Interviewer: The target is a PAS domain-containing protein from Nocardioides sp. HM61: MKRNVERLRQELEETGQQLADLRSRFDDAQQVANMGDFDWHIESDESSWSDQLYRIYGYQPQEFNASYDRFLSMVHPDDRDAVTATHRRVYETGGAWSMVERIVRPDGEVRHLATNGEVVKDEVGTPVRLRGTCVDITDRLRAENVVQGISAARLALQMGDVDSVAAFLDRTLQAARAMTTGDLVLNRSDDPDERGMVRSAARSRQT

The starting nanobody, numbered sequentially along its chain, is: EVQLVESGGGVVQPGGSLRLSCVASRISYEMKATAWYRQTPGNQRDWLATIPRSGRSFYADSVKGRFTVSRDNAKNTVYLQMNSLRPEDTALYYCRDLAKNYWGQGTLVTVSS

Modelled complex:
């Protein structure tokens, strides 16, 4: 009896070690790829986020319990309608989606996430989960924008259009900076459930 | 043991309307995310609509615009409002609690051609 219990305890400890090692290696791979994953359960409004997804959003791993409304509060206000419309469409059609949306970190930095996800249906065809991955593509997009702006300036210079050279470079620098900043109102509360929640500034939307 | 109970089925002419209700068999069970289905003889059940406790509803394409799911949490009741009914809507209609996988026995809707 006691010998069998000790064997079972050792097997549980070894399995727990293997699980911890696998989780650590998975997290390392996600950090290298700058990728996180999510799995949202509609019936409970509970979402499981990988540790890397929390870091991409600018939080400590597992710092808060993600709900749909909490997630949406961290999406850039201008992108929220497109995000919710996409999630509704996919839930209702049972398909997959791919989009780029902006999120806002607690420090105000804007990141661009390439999201790919799918609906999971149960055995009777009911859509019950949305799951997928997010890749932070912000640095890649900024680099591409800068290269395109420099190329346009070089063409203008070859054509002798000096005024256009300065205009292209100025727009390129402004666009690159704007990709990671915005006129946003951050919740700076010490409460972790409220910190970093975002509202758009009214003036940034008016023309 | 908890079961869901559907009611409000009946016979209606094409273009007519019906409202179905779904309640739990025990008052103590608070219904969670709830979905509606229908089934014709010889076929599997088709998902129609889902309403979480938050009230944000979702619909299959076949019923979008004609059916509306709603809930009254104070009465612990979920409703399916069916408008512009067609003969092909004739089926046995079920509700289901997604959290515990509780089902009802169904309520028959007949749309006479």
């Amino acid at each position: 009896m006691k010998r069998n219990v000790e064997r079972l305890r050792q097997e549980l400890e070894e399995t727990g070690q293997q699980l911890a090692d696998l989780r650590s290696r998975f997290d390392d791979a996600q950090q290298v790829a700058n990728m996180g994953d999510f799995d949202w359960h509609i019936e409970s409004d509970e979402s499981s986020w990988s540790d890397q997804l929390y870091r991409i959003y600018g939080y400590q791993p597992q710092e808060f319990n993600a709900s749909y409304d909490r997630f949406l509060s961290m999406v850039h206000p201008d992108d929220r309608d497109a995000v919710t419309a996409t999630h509704r469409r996919v839930y209702e059609t049972g398909g997959a989606w791919s989009m780029v949306e902006r999120i806002v970190r607690p420090d105000g930095e804007v990141r661009h996430l390439a999201t790919n996800g799918e609906v999971v249906k149960d055995e009777v065809g009911t859509p019950v989960r949305l799951r997928g991955t997010c890749v932070d593509i912000t640095d890649r997009l900024r680099a591409e924008n800068v290269v395109q702006g420099i190329s346009a300036a070089r063409l203008a210079l070859q054509m002798g259009d000096v005024d256009s050279v300065a205009a292209f470079l100025d727009r390129t620098l402004q666009a690159a900076r704007a990709m990671t900043t915005g006129d946003l109102v951050l919740n700076r509360s010490d409460d972790p459930d409220e910190r970093g929640m975002v509202r758009s500034a009214a003036r940034s939307r008016q023309t | 043991e908890v079961q869901l109970v559907e009611s409000g089925g009946g016979v209606v002419q094409p273009g007519g309307s019906l409202r179905l209700s779904c309640v739990a068999s025990r008052i103590s069970y608070e219904m969670k995310a709830t979905a509606w289905y229908r089934q014709t003889p010889g076929n599997q059940r088709d998902w129609l609509a889902t309403i979480p406790r938050s009230g944000r509803s979702f619909y299959a394409d076949s019923v979008k615009g004609r059916f509306t799911v709603s809930r009254d949490n104070a009465k612990n009741t979920v409703y399916l409002q069916m408008n512009s009914l067609r003969p092909e809507d004739t089926a046995l209609y079920y509700c289901r609690d997604l959290a515990k996988n509780y089902w009802g026995q169904g309520t028959l809707v007949t749309v006479s051609s």

Designer: Every structure here, and every verdict on whether a change helps, harms or preserves binding, is computed rather than measured.

Interviewer: The first round changes the binder with Ala33→Val in CDR1 and Phe58→Lys in CDR2. What happens?

Designer: It scores far below the starting design, which remains the incumbent. Ala33 rests against target Glu43, and Phe58 against target Arg88, Tyr91 and Glu92. The variant cannot be placed reliably, but trading an aromatic ring for a positive charge beside an arginine is a plausible liability.

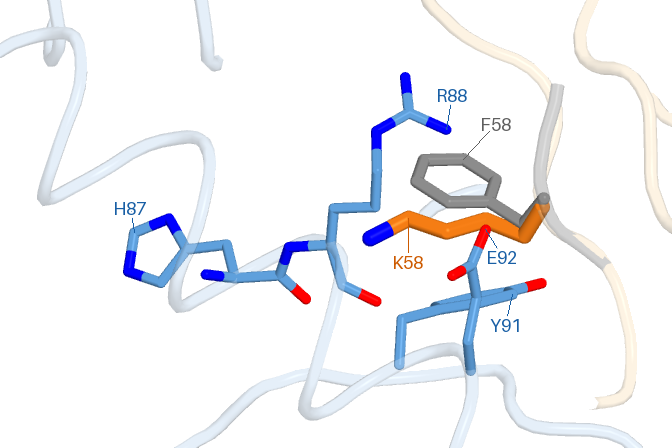
Phe58→Lys overlaid on the earlier pose near target Arg88, Tyr91 and Glu92, with the old side chain gray, the new one orange and target residues blue. These views use one predicted model apiece and draw its polar contacts as dashes; the text follows the consensus of the predictions, so the two can differ.

Interviewer: What about Ala33→Lys, Pro52→Ile, Arg56→Tyr and Arg96→Lys?

Designer: The calculation strongly disfavors them. In the incumbent, CDR2's Pro52 grazes target Ile42, while CDR3's Arg96 forms a salt bridge with target Asp122 and a hydrogen bond to Thr126. With no dependable pose for the variant, the cause stays open.

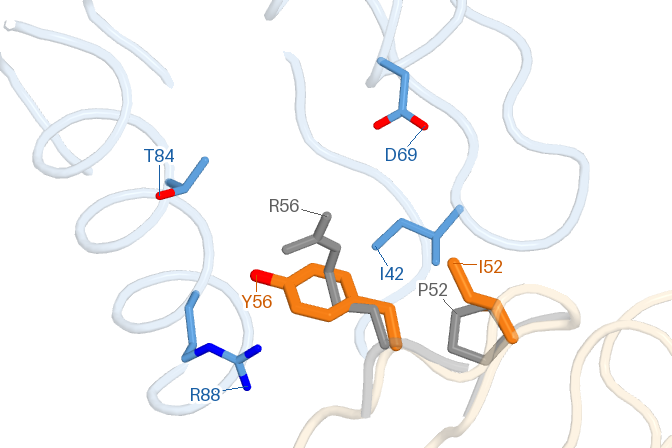
Arg56→Tyr and Pro52→Ile overlaid on the earlier pose, near target Ile42, Thr84 and Arg88.

Interviewer: And Thr50→Tyr with Leu98→Thr?

Designer: Predicted affinity is much lower, and the pose is uncertain. Thr50 in CDR2 both hydrogen-bonds to and packs against target Tyr91, and Leu98 in CDR3 leans on target Thr126. Tyrosine may be too bulky for the first spot, or threonine too short for the second.

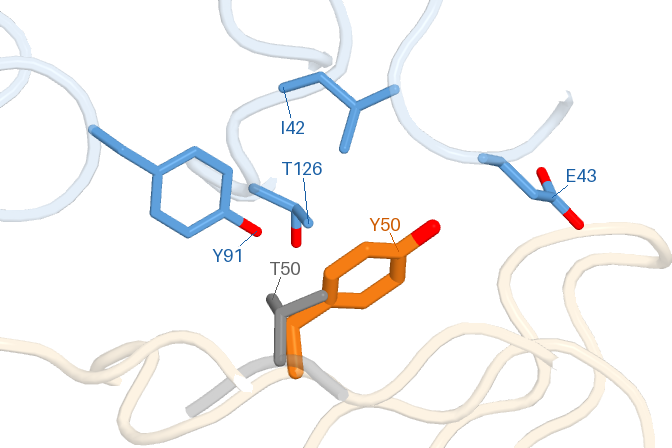
Thr50→Tyr beside target Ile42, Glu43, Tyr91 and Thr126.

Interviewer: How do Arg56→Met and Ser57→Thr fare in CDR2?

Designer: They are predicted to boost binding, and this becomes the incumbent. Arg56 sat close to target Arg88, positive against positive. Neutral, flexible methionine instead packs against target Tyr68, Thr84 and Arg88. Thr57 keeps serine's backbone hydrogen bond to Arg88, though binder Leu98 slips off target Thr126. Relief of repulsion is a likely reason for the gain, but neither change is isolated.

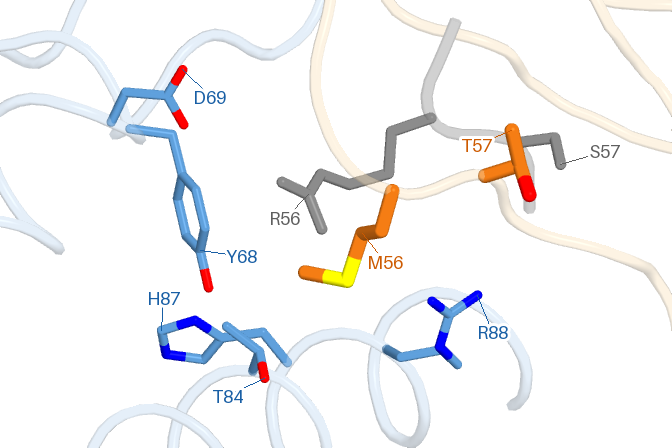
Arg56→Met and Ser57→Thr near target Tyr68, Thr84 and Arg88.

Interviewer: Next come Ser54→Asn, Met56→Arg, Thr57→Asn and Arg96→Tyr.

Designer: That set scores far below the incumbent. No reliable pose emerges, but it restores the positive charge near target Arg88 and removes the one paired with target Asp122. Either could be costly.

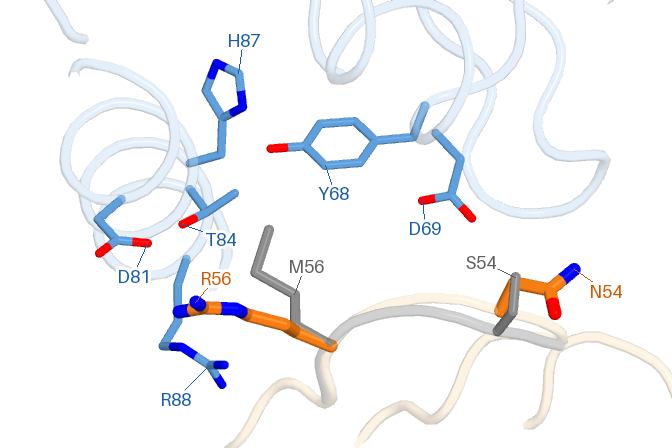
Met56→Arg and Ser54→Asn overlaid on the earlier pose, near target Tyr68, Asp69 and Arg88.

Interviewer: What do Phe58→Trp and Tyr59→Arg do?

Designer: They are predicted to diminish binding. The larger ring reaches target Trp40, Tyr68 and His87 while keeping Arg88 and Tyr91. However, Arg59 lacks tyrosine's backbone hydrogen bond to target Glu92, binder Asp61 comes near that same negative charge, and binder Thr50 stops packing on Tyr91. The wider reach may come at the neighbors' expense.

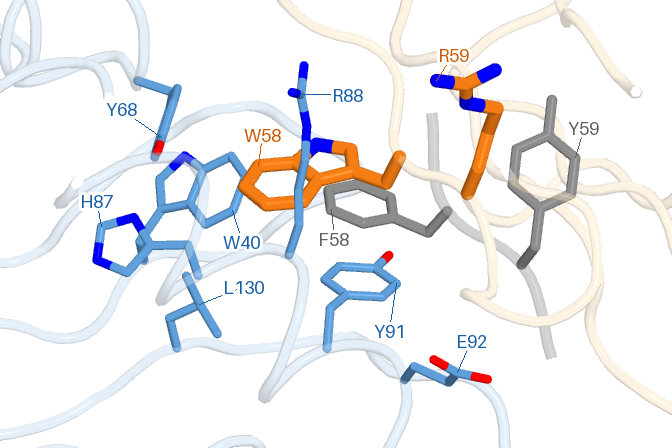
Phe58→Trp and Tyr59→Arg near target Trp40, Arg88, Tyr91 and Glu92.

Interviewer: And Ser54→Asn by itself?

Designer: The calculation favors it, so it is carried forward. This CDR2 serine only brushed target Asp69, and asparagine brushes both Tyr68 and Asp69. Elsewhere, binder Leu98 regains target Thr126, while Met56 keeps Tyr68 but loses Thr84 and Arg88. These shifts don't clearly explain the gain.

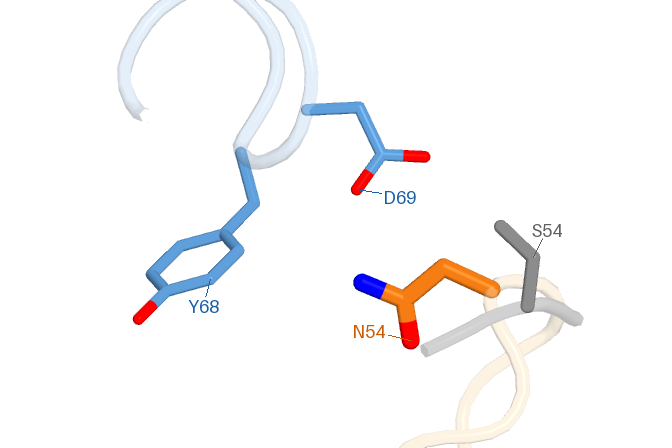
Ser54→Asn beside target Tyr68 and Asp69.

Interviewer: What comes of Ala33→Ile with Phe58→Glu?

Designer: Predicted affinity is far lower, with no trustworthy pose. Glutamate might seem a partner for target Arg88, but it gives up the ring lying against Arg88 and Tyr91 and puts negative charge near Glu92. Isoleucine may also crowd target Glu43.

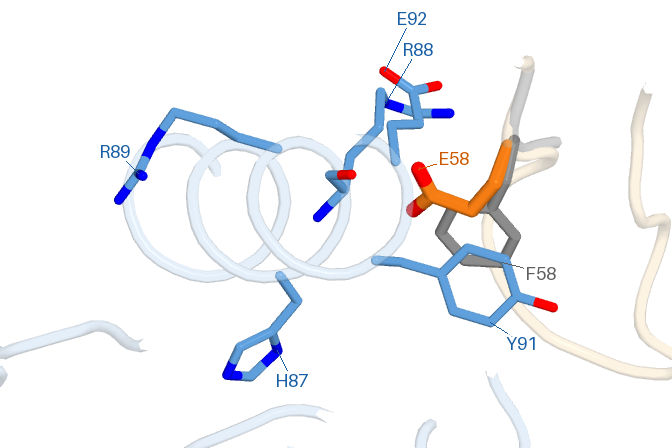
Phe58→Glu overlaid on the earlier pose, near target Arg88, Tyr91 and Glu92.

Interviewer: How about Ala33→Pro and Leu98→Asn?

Designer: The pair is predicted to be deleterious. Proline loses alanine's contact with target Glu43. Leu98 packed on both Glu43 and Thr126, whereas asparagine keeps only Glu43, adding a hydrogen bond to it. Binder Thr34 also bonds to Glu43, and Asn54 meets target Asp45. The new polar contacts apparently fail to repay the lost packing, perhaps because water already satisfies such groups.

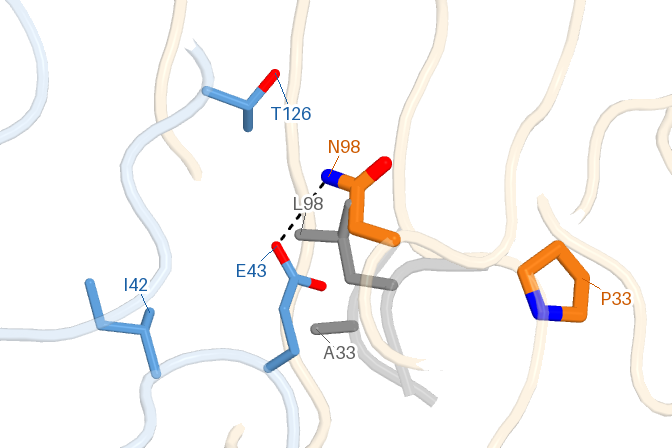
Leu98→Asn and Ala33→Pro near target Ile42, Glu43 and Thr126.

Interviewer: And Ala33→Val with Leu98→Ser?

Designer: This scores well below the incumbent, a large drop. Valine still touches target Glu43, and serine hydrogen-bonds to it, but leucine's packing on Glu43 and Thr126 is gone. That suggests nonpolar bulk matters at 98, although valine may share the blame.

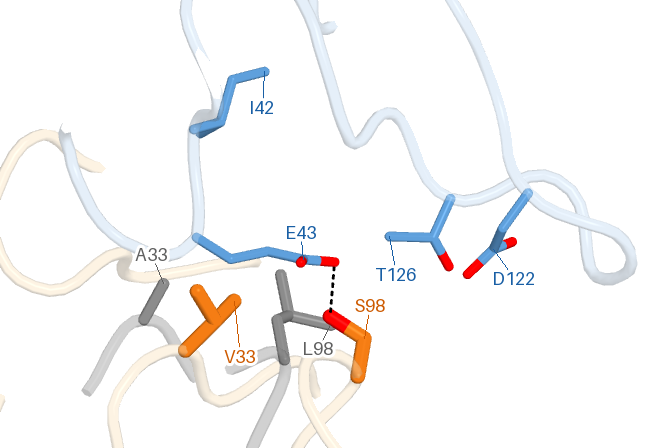
Leu98→Ser and Ala33→Val near target Glu43, Asp122 and Thr126.

Interviewer: What of Ala33→Tyr and Phe58→Ser?

Designer: They are strongly disfavored by the calculation, and the binder's placement is unresolved. A large ring replaces the methyl group against target Glu43, while the ring against target Arg88 and Tyr91 disappears. Crowding at one site and a gap at the other are both plausible.

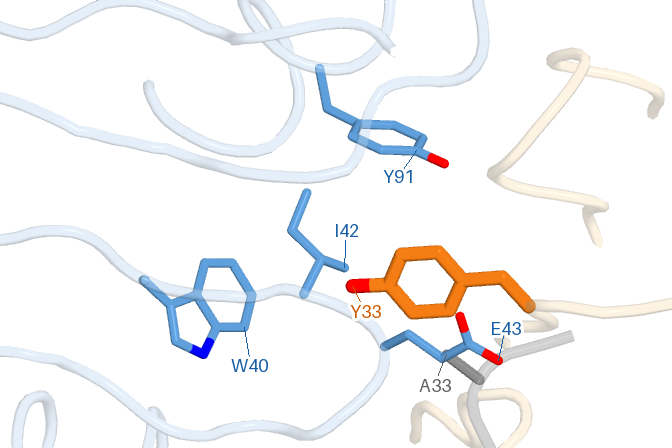
Ala33→Tyr near target Trp40, Ile42, Glu43 and Tyr91.

Interviewer: The next round combines Ala33→Phe, Thr50→Asp, Met56→Phe and Thr57→Tyr.

Designer: It is predicted to diminish binding sharply. Rigid rings arrive where the binder meets target Glu43, Tyr68 and Arg88, and a charge replaces the threonine against target Tyr91. Without a credible pose, I can't single out a cause.

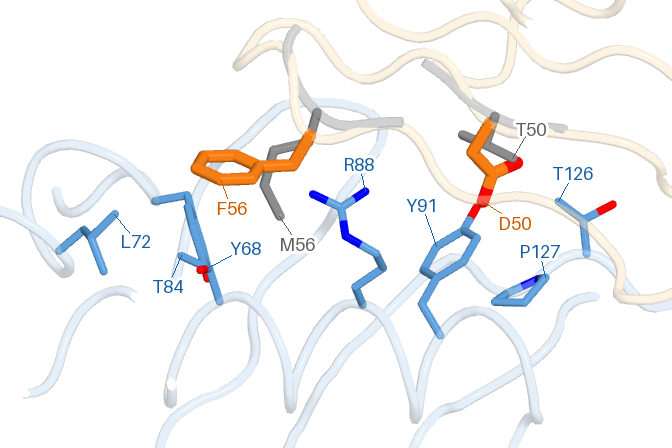
Met56→Phe and Thr50→Asp overlaid on the earlier pose, near target Tyr68, Arg88 and Tyr91.

Interviewer: What does Ala99→Leu do in CDR3?

Designer: It is predicted to be neutral, so the incumbent stays. Alanine skims target Glu43, and leucine only skims Glu43 and Ser44. The position seems to lie at the rim, with room to spare.

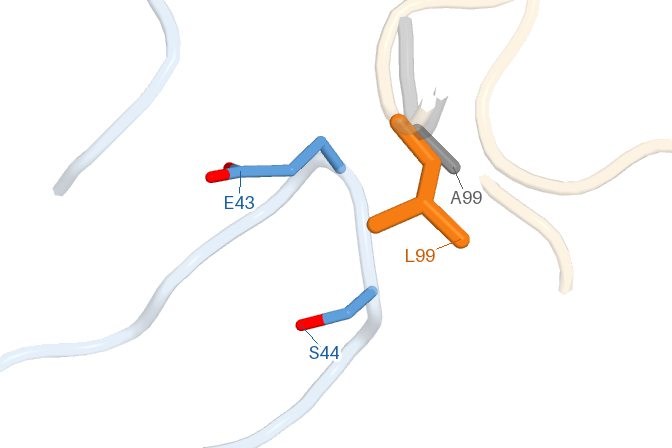
Ala99→Leu beside target Glu43 and Ser44.

Interviewer: And Phe58→Trp with Ala99→Lys?

Designer: Predicted affinity is much lower. Tryptophan adds target Trp40, Ile42 and Glu92 to phenylalanine's partners, and the binder's framework Trp47 gains target Thr126 and Pro127. Lysine stays at the fringe of Glu43 and Ser44, forming no salt bridge. The contacts don't account for the drop.

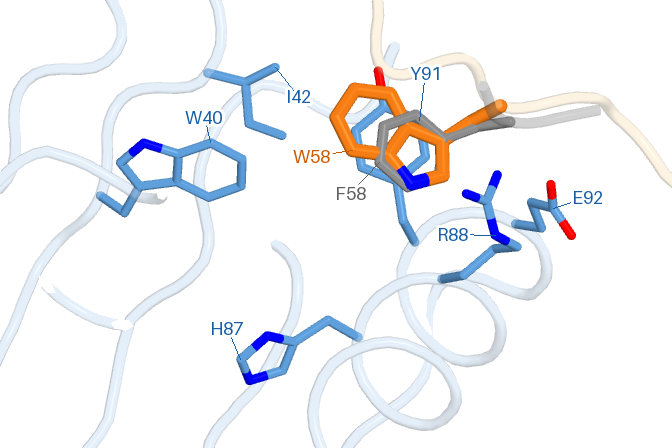
Phe58→Trp among target Trp40, Ile42, Arg88, Tyr91 and Glu92.

Interviewer: How do Ala33→Ser and Arg96→Lys compare?

Designer: They score far below the incumbent. Serine keeps the packing on target Glu43 and hydrogen-bonds to its backbone. Lysine, though still positive, hardly reaches target Asp122, losing both that salt bridge and the bond to Thr126. Arginine's longer, forked side chain can serve both partners, so its loss is the likelier cause.

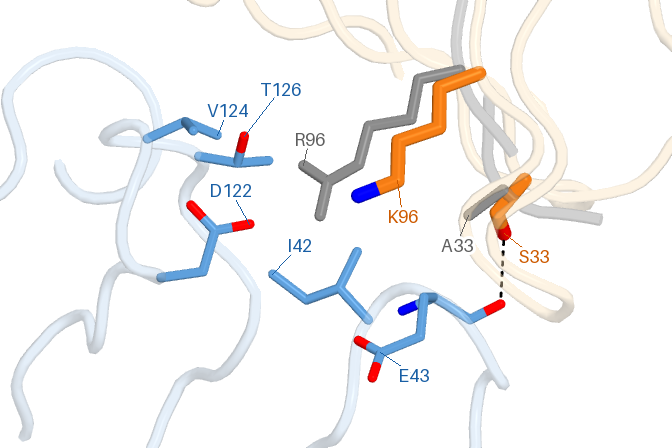
Ala33→Ser and Arg96→Lys near target Glu43, Asp122 and Thr126.

Interviewer: What about Ser28→Asp, Thr34→Val, Thr57→Gln and Ala99→Leu?

Designer: Together they are predicted to be beneficial, giving a new incumbent. CDR1 positions 28 and 34 make no lasting target contact before or after. Gln57 retains the backbone hydrogen bond to target Arg88, and Leu99 now packs on target Glu43. Since Leu99 alone was neutral, it can't simply take the credit. The CDR1 changes might shape the loop, but the contacts don't settle it.

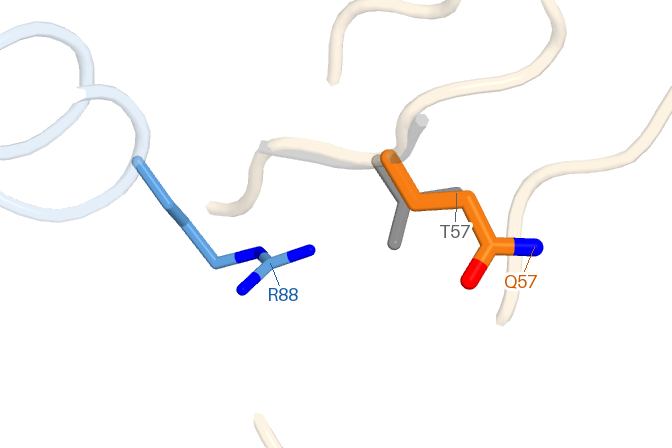
Thr57→Gln beside target Arg88.

Interviewer: And Phe58→Trp on its own?

Designer: The calculation disfavors it. Tryptophan again touches target Trp40, Ile42 and Glu92 as well as Arg88 and Tyr91. This time the loss belongs to that change alone, so touching more of the target is not enough. Phenylalanine may simply fit with less strain.

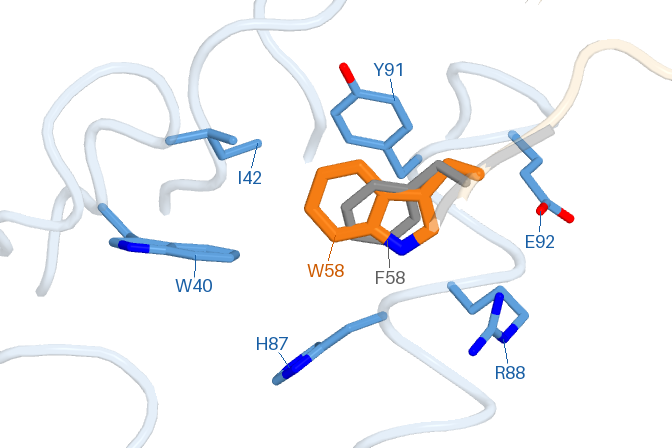
Phe58→Trp near target Trp40, Ile42, Arg88, Tyr91 and Glu92.

Interviewer: What happens with Leu99→Asn?

Designer: Predicted affinity is essentially unchanged, and leucine stays. Asparagine merely grazes target Glu43 and Ser44, so leucine's packing on Glu43 appears to contribute little.

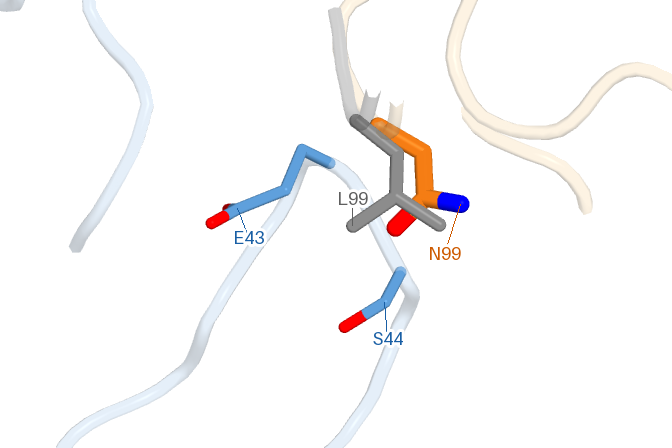
Leu99→Asn beside target Glu43 and Ser44.

Interviewer: Which design comes out best overall?

Designer: The one carrying Ser28→Asp, Thr34→Val, Ser54→Asn, Arg56→Met, Ser57→Gln and Ala99→Leu. It scores far above the start, with a confidently modelled interface.

Its sequence is: EVQLVESGGGVVQPGGSLRLSCVASRIDYEMKAVAWYRQTPGNQRDWLATIPRNGMQFYADSVKGRFTVSRDNAKNTVYLQMNSLRPEDTALYYCRDLLKNYWGQGTLVTVSS

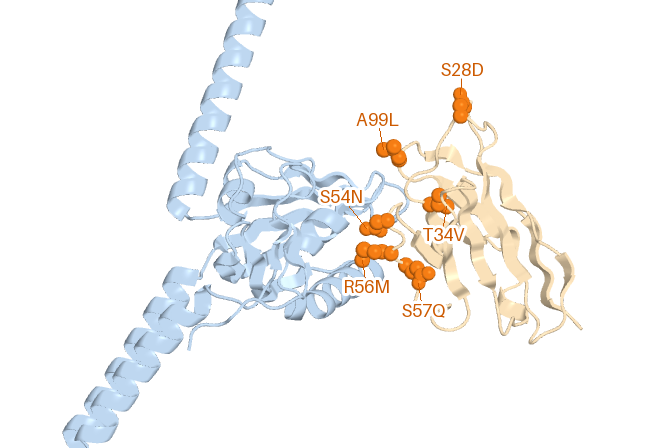
The final complex, with the target pale blue, the binder pale orange and side chains that differ from the start as orange spheres.

Interviewer: So what does this target want from a binder?

Designer: Along the target's helix bearing Arg88, Tyr91 and Glu92, the predictions favor phenylalanine at binder position 58 and small, hydrogen-bonding Thr50 against Tyr91. Backbone bonds from binder 57 and 59 support them, as do framework Trp47's packing and Lys64's salt bridge to Glu92. Nearby, they favor an uncharged methionine at 56, against target Tyr68, and asparagine at 54.

At the target's loops, they favor binder Arg96 spanning Asp122 and Thr126, framework Tyr37 bonding to Thr126, and nonpolar Leu98 between Thr126 and Glu43. Little Ala33 sits close enough for a backbone-to-backbone bond with Glu43. Every variant replacing binder 33, 50, 96 or 98 scores lower, though always with other changes present, whereas 99 tolerates alanine, leucine or asparagine.

The predictions argue against positive charge facing target Arg88, tryptophan at binder 58, shortening Arg96 to lysine, and trading snug packing for extra hydrogen bonds.